# Minibinder design against a Weissella minor NTF2 family protein

The target is a nuclear transport factor 2 (NTF2) family protein from Weissella minor.

Target sequence: MLLNPRYEIIHSYFNAWISRDFTHIDDYFTENCTYRECYGPVYDNLNQIKQWITDTCQTQTVLAWDIHNIETTDQSNIIVTWTFHATTDQSNDLFDGISMISFNQNKMHEVIEYACKHETYHPYQQ

Starting binder: RRELTPEEKEEAEAALLELAKRDPDVAEIYEGLAARGISITDILYIIARVARSDDPDGRAMRRIVFGDEQ

In silico complex, binder last:
Amino acid sequence: MLLNPRYEIIHSYFNAWISRDFTHIDDYFTENCTYRECYGPVYDNLNQIKQWITDTCQTQTVLAWDIHNIETTDQSNIIVTWTFHATTDQSNDLFDGISMISFNQNKMHEVIEYACKHETYHPYQQ
Amino acid sequence: RRELTPEEKEEAEAALLELAKRDPDVAEIYEGLAARGISITDILYIIARVARSDDPDGRAMRRIVFGDEQ
């Protein structure tokens, strides 16, 4: 088992969306963290991230945000690969993606998400 | 991570570039990571883990990166 405080922060953040418990959100992000969602929006600081979370939780339920791998690159960025499954009254979203994360000490300072289509297959391919 | 030979890196990168021509998600990931100076080796592993489509170049890349023996 690796004792990596940055990886622990990432797991805690992902799990917070499942539990909807963001009481420790100040521990995850720097005050000036930027967060780019794979949907396109960019949040310029922690207060905007909190507003985004509050607004999103009013309509979206995250059913799963499963981490498949966390690795640190040669440039000291952390790459998280994941599958995301969430619903609203109007949608059911299931897709794979990555987060590229830069830390300042043990808080996330920049997050960039990229989405990718979830695995497909051809059940009747000859 | 298994360590790739120079030949394996070259083959996997060629497959990645062909995949990116057809898959805009892969293209965006590749370009974003490369712009940040992330190495081709890291990019190959990242994309192989996340881009799981049934594209033949995607399958070829994953076989090289993971040492897929079926």

All structures and mutation effects here are inferred from computational predictions, not measured.

## 1. V50→A/R52→S

V50, on binder helix 3, rests against target D96, G97 and I98, while loop residue R52 grazes target H68, D96 and E119. Computed binding drops sharply. A50 and S52 make only glancing contacts. Alanine is probably too small to cover this target strand, although the two mutations are not tested separately.

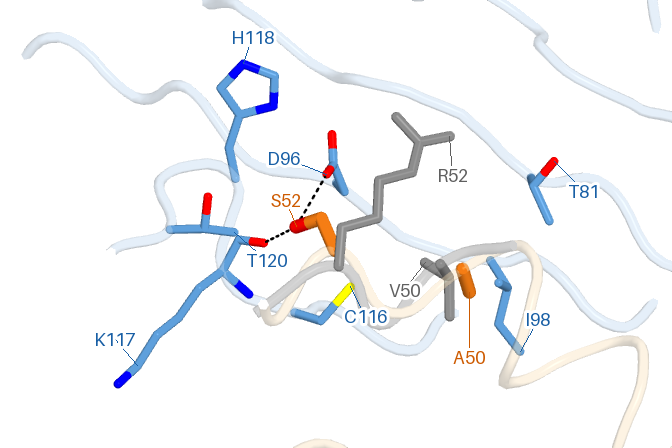
V50→A/R52→S near target D96, I98 and T120, with old side chains gray, new ones orange and target residues blue. Each close-up shows one of several predicted models, with close polar atoms joined by dashes; some don't hold up in repeat predictions, and the text doesn't count them.

## 2. D25→N/E28→D/V50→F

On binder helix 2, D25 touches target C116 and hydrogen-bonds to the K117 backbone, while E28 meets target Y114 and R36. V50 covers target D96–I98. The mutant comes out far behind in the prediction, with no reliable placement on the target. Phenylalanine may be too bulky, but no contacts are available to confirm this.

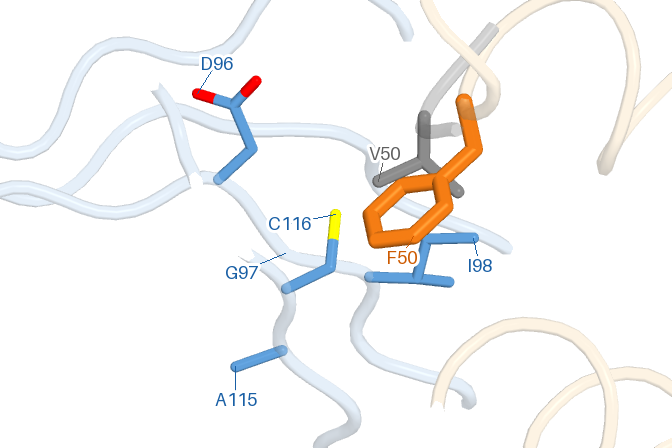
V50→F beside target D96, G97, I98 and C116.

## 3. D25→E/I46→L

D25 holds the target's K117 backbone, and I46, on helix 3, lies against target I79 and I98. The pair is predicted to be strongly deleterious, leaving the binding mode uncertain. Both mutations preserve chemical character, so length or branching probably matters at one or both sites.

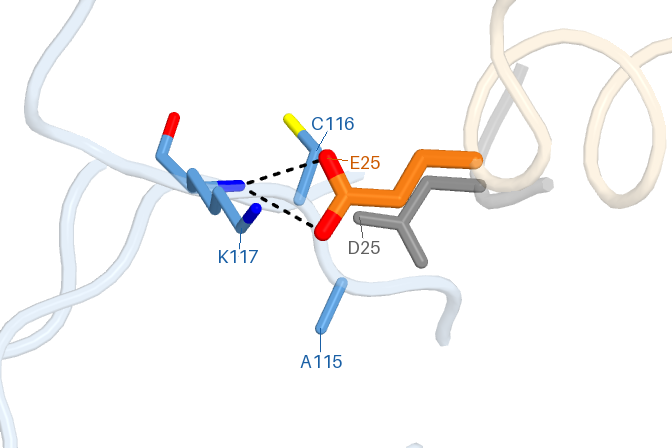
D25→E beside target A115, C116 and K117.

## 4. D25→Y/R52→A/D54→Y

D25 engages target C116 and K117, whereas loop residues R52 and D54 only brush the target, around E119 and T120. Computed binding falls steeply, and no convincing complex forms. Losing the aspartate's hydrogen bond is one plausible cause.

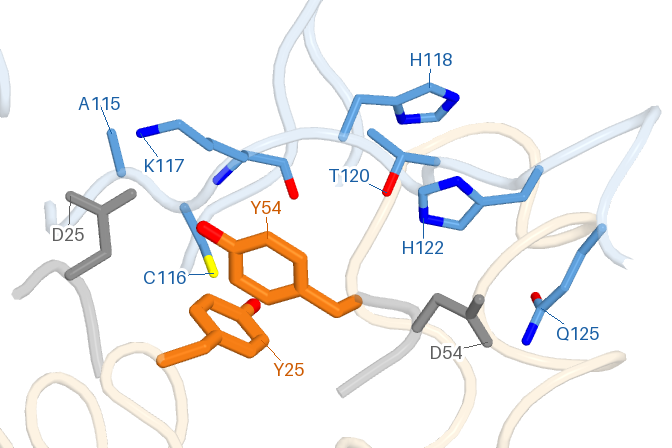
D25→Y/D54→Y overlaid on the parent's pose, near target C116, K117 and T120.

## 5. A27→R/L33→F/A51→I

On helix 2, A27 has no stable contact and L33 sits against target I98 and M100. Loop residue A51 grazes target C116. This mutant trails the parent in the prediction. F33 reaches target I79, M100 and Y114, while R27 and I51 engage nothing steadily. The ring may displace helix 3: despite gains elsewhere, binder I46 loses target I98, and binder V50 loses target D96 and G97.

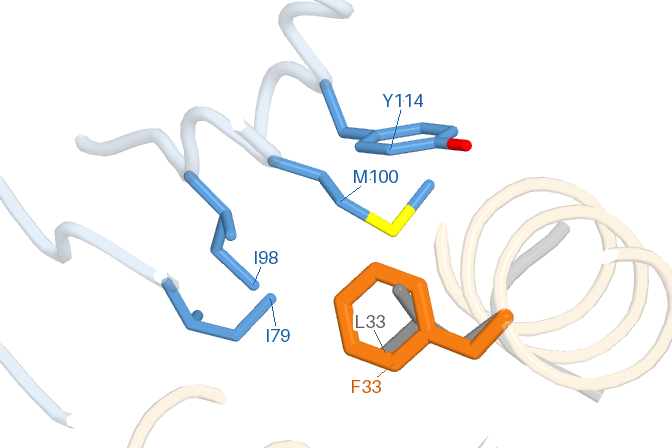
L33→F among target I79, I98, M100 and Y114.

## 6. I29→L/V50→D/D54→L

I29, on helix 2, leans on target Y114, V50 covers target D96–I98, and D54 skims target T120. The combination is predicted to be highly deleterious and yields no dependable pose. Aspartate at binder position 50 would put a negative charge beside target D96 and hydrophobic I98, a likely contributor.

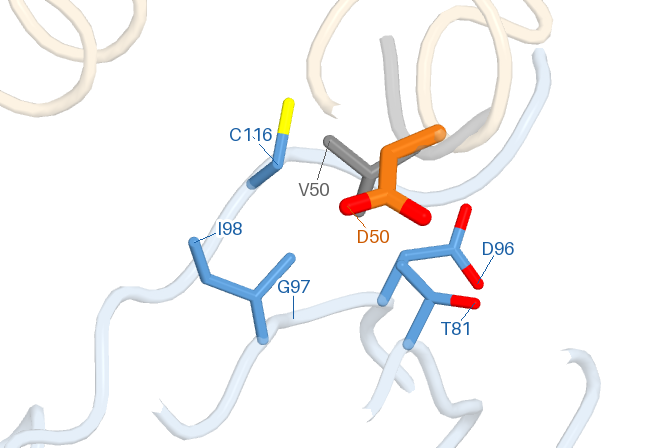
V50→D overlaid on the parent's pose, near target T81, D96 and I98.

## 7. L33→V/R52→Y

L33 contacts target I98 and M100, and R52 lightly touches target H68, D96 and E119. Computed binding goes down. V33 keeps only target M100, Y52 settles against target T120, and binder V50 loses target D96 and G97. The new peripheral contact apparently cannot offset poorer packing on the strand.

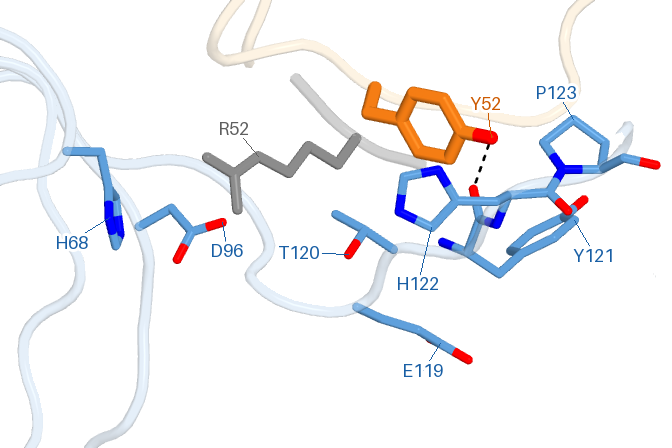
R52→Y near target H68, D96, E119 and T120.

## 8. S39→E/R49→A

Loop residue S39 grazes target D74. R49, on helix 3, lies against target N69 and forms a salt bridge with target E71. The mutant comes out behind in the prediction. A49 keeps neither contact, and binder L33 and D42 also lose contacts. The missing bridge is a likely cause, though E39 also brings a like charge near target D74.

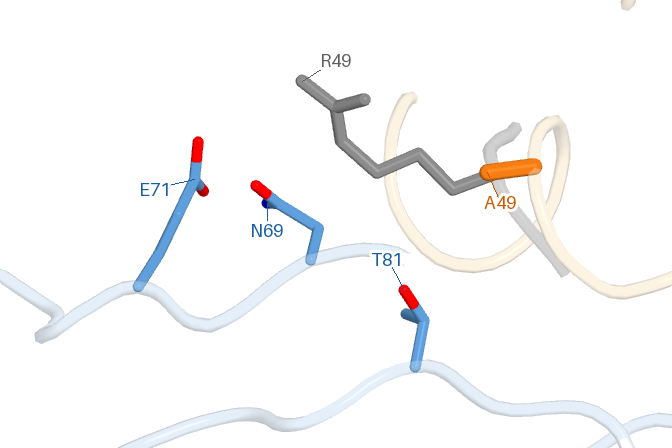
R49→A beside target N69, E71 and T81.

## 9. E28→D/S39→A

E28 pairs with the target's R36 and touches its Y114, while S39 lies near its D74. The mutations are predicted to be deleterious. D28 retains target Y114 but seems too short for the salt bridge. A39 has no steady partner, and binder D42 loses its hydrogen bond to the target's D74 backbone.

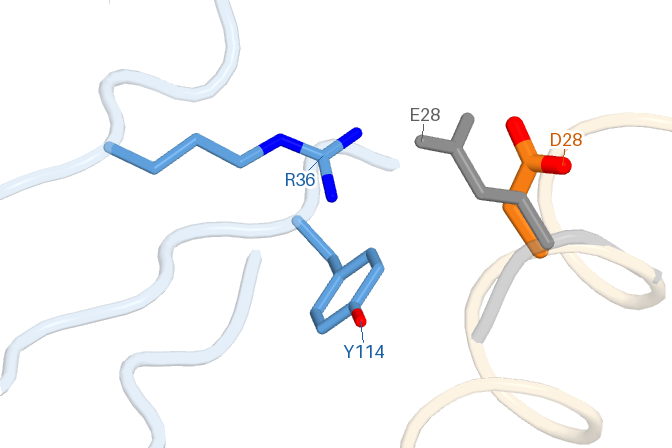
E28→D with target R36 and Y114.

## 10. E10→A/G37→N

E10, on helix 1, has no stable target contact. G37, in the loop between helices 2 and 3, brushes target Q75. Computed binding goes up, and this mutant becomes the parent. A10 stays unengaged and N37 only grazes target D74 and Q75, but binder I38 now meets target Q75 and binder S39 hydrogen-bonds to target D74. Binder V50 gains target T81, while binder L33 loses its packing. A better-seated loop may explain the gain.

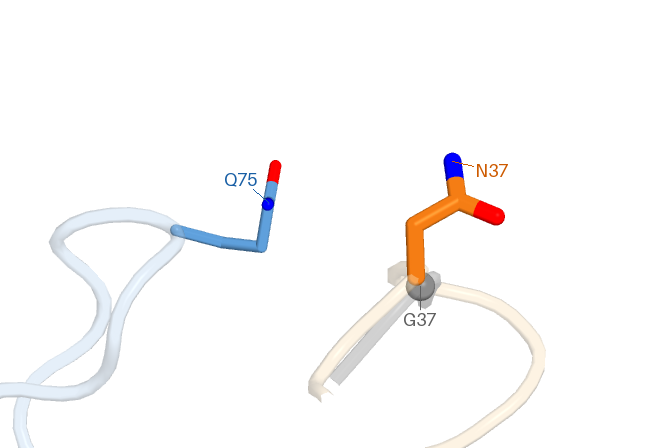
G37→N beside target Q75.

## 11. R49→K/S53→Q

R49 bridges to target E71, and loop residue S53 rests on target H118. The prediction puts this mutant far behind. K49 touches target N69 and T81 without the salt bridge, Q53 disengages, and binder V50 loses target G97 and I98. Positive charge alone may not replace arginine's reach and geometry.

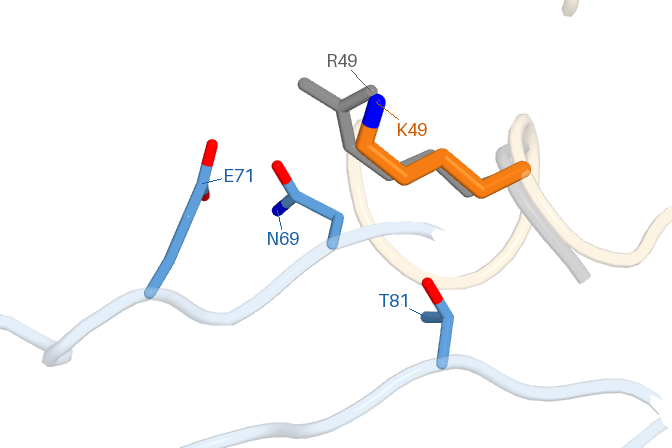
R49→K with target N69, E71 and T81.

## 12. S39→Q/A51→I/S53→Y

S39 hydrogen-bonds to target D74, A51 skims target C116, and S53 contacts target H118. Computed binding declines. I51 packs against target C116 and Y53 against target K117 and E119, but the hydrogen bonds from binder positions 25 and 39 disappear. Those bonds seem worth more than the added bulk.

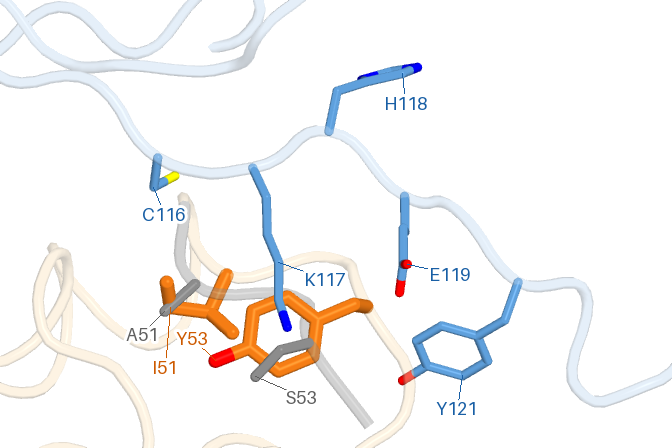
A51→I/S53→Y near target C116, K117, H118 and E119.

## 13. I29→M/R49→H

I29 touches target Y114, and R49 engages target N69 and E71. The predicted effect is strongly deleterious. M29 spreads across target I98, Y114 and C116, while H49 reaches only target T81. Binder D25 and S39 lose their hydrogen bonds. Histidine, shorter and mostly uncharged, forms no salt bridge, which probably contributes.

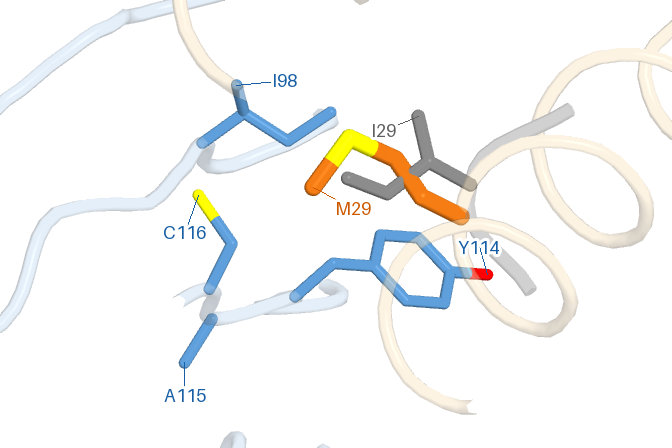
I29→M among target I98, Y114 and C116.

## 14. R36→K/D42→I

Binder R36, on helix 2, contacts target M100 and pairs with target E110. D42, on helix 3, touches target T73 and hydrogen-bonds to the backbone of target D74, close to its negative side chain. The mutant comes out ahead in the prediction and becomes the parent. K36 preserves both interactions, I42 packs against target T73 and D74, and the backbones of binder N37 and S39 gain hydrogen bonds to target Q75 and D74, respectively. Relieving charge repulsion plausibly lets the loop settle.

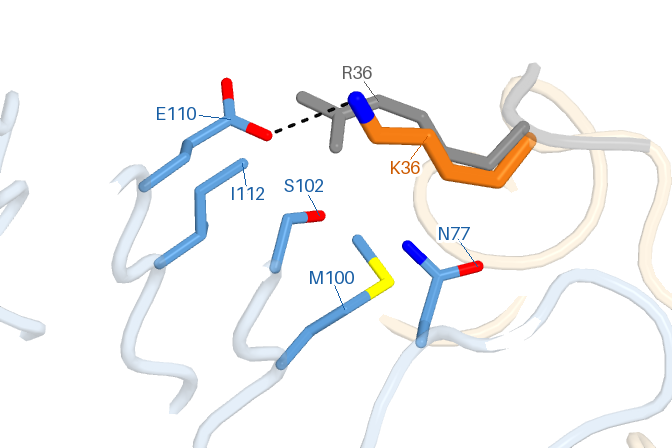
R36→K near target M100, E110 and I112.

## 15. R1→Q/I29→M/R49→H

The binder's N-terminal R1 and its R49 both form salt bridges with target E71, and I29 now touches target Y114 and C116. Computed binding goes far down, and the binder cannot be placed reliably. Removing both arginines that pair with E71 is a plausible reason, though I29→M/R49→H also fares badly with R1 present.

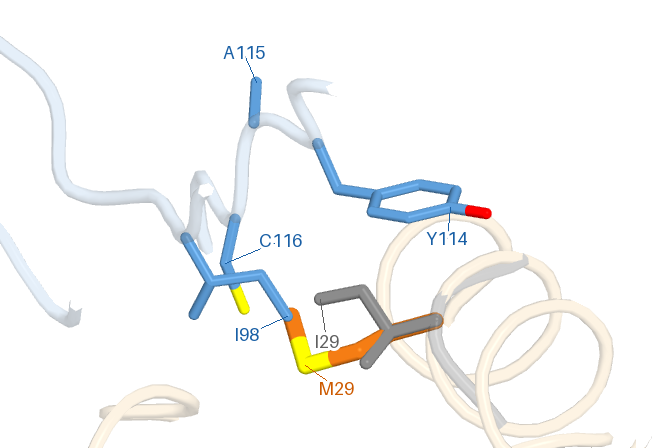
I29→M overlaid on the parent's pose, near target I98, Y114 and C116.

## 16. R1→Q/Y45→R/E69→N

R1 pairs with target E71, while Y45 on helix 3 and E69 in the binder's tail have no lasting contacts. The set is predicted to be beneficial and is kept. R45 takes over the salt bridge to target E71, and binder Q1 and N69 are unengaged. A helix may hold the arginine more steadily than a chain end does, though Y45→R is not tested alone.

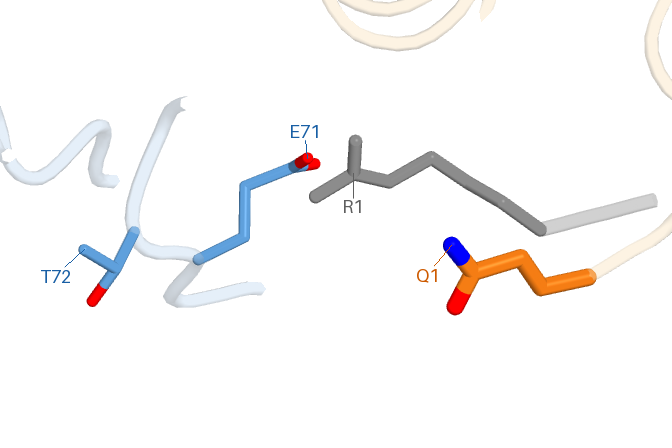
R1→Q beside target E71 and T72.

## The resulting design

Mutant 16 is the best overall, with a confidently modelled interface and computed binding far above the start. It carries R1→Q/E10→A/R36→K/G37→N/D42→I/Y45→R/E69→N.

Final binder: QRELTPEEKAEAEAALLELAKRDPDVAEIYEGLAAKNISITIILRIIARVARSDDPDGRAMRRIVFGDNQ

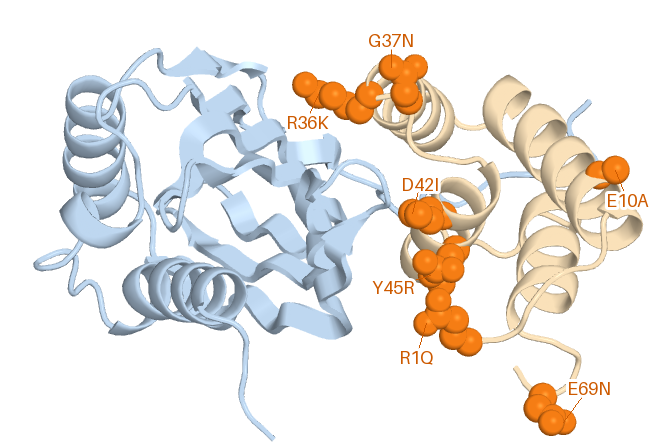
The final complex, with the target pale blue, the binder pale orange and side chains that differ from the start as orange spheres.

## What this target wants

Every mutant combines changes, so these preferences are inferences. The predictions favor compact, branched hydrophobic residues on the target's strands: binder I46 on I79 and I98, binder V50 on T81 and D96–I98, and binder I29 on Y114.

Around that core, they favor complementary charges: binder R45 and R49 for target E71, binder K36 for target E110, and glutamate over aspartate at binder 28, although its bridge to target R36 is absent from the final model. Short polar side chains supply hydrogen bonds, from binder D25 to the target's K117 backbone and from binder S39 to target D74. Binder N37, I38 and I42 suit the target's T73–Q75 stretch.

The predictions argue against replacing binder D25, R49 or V50, placing acids beside target D74 or D96, and adding bulk at binder 33 or 51–53 at the expense of existing contacts.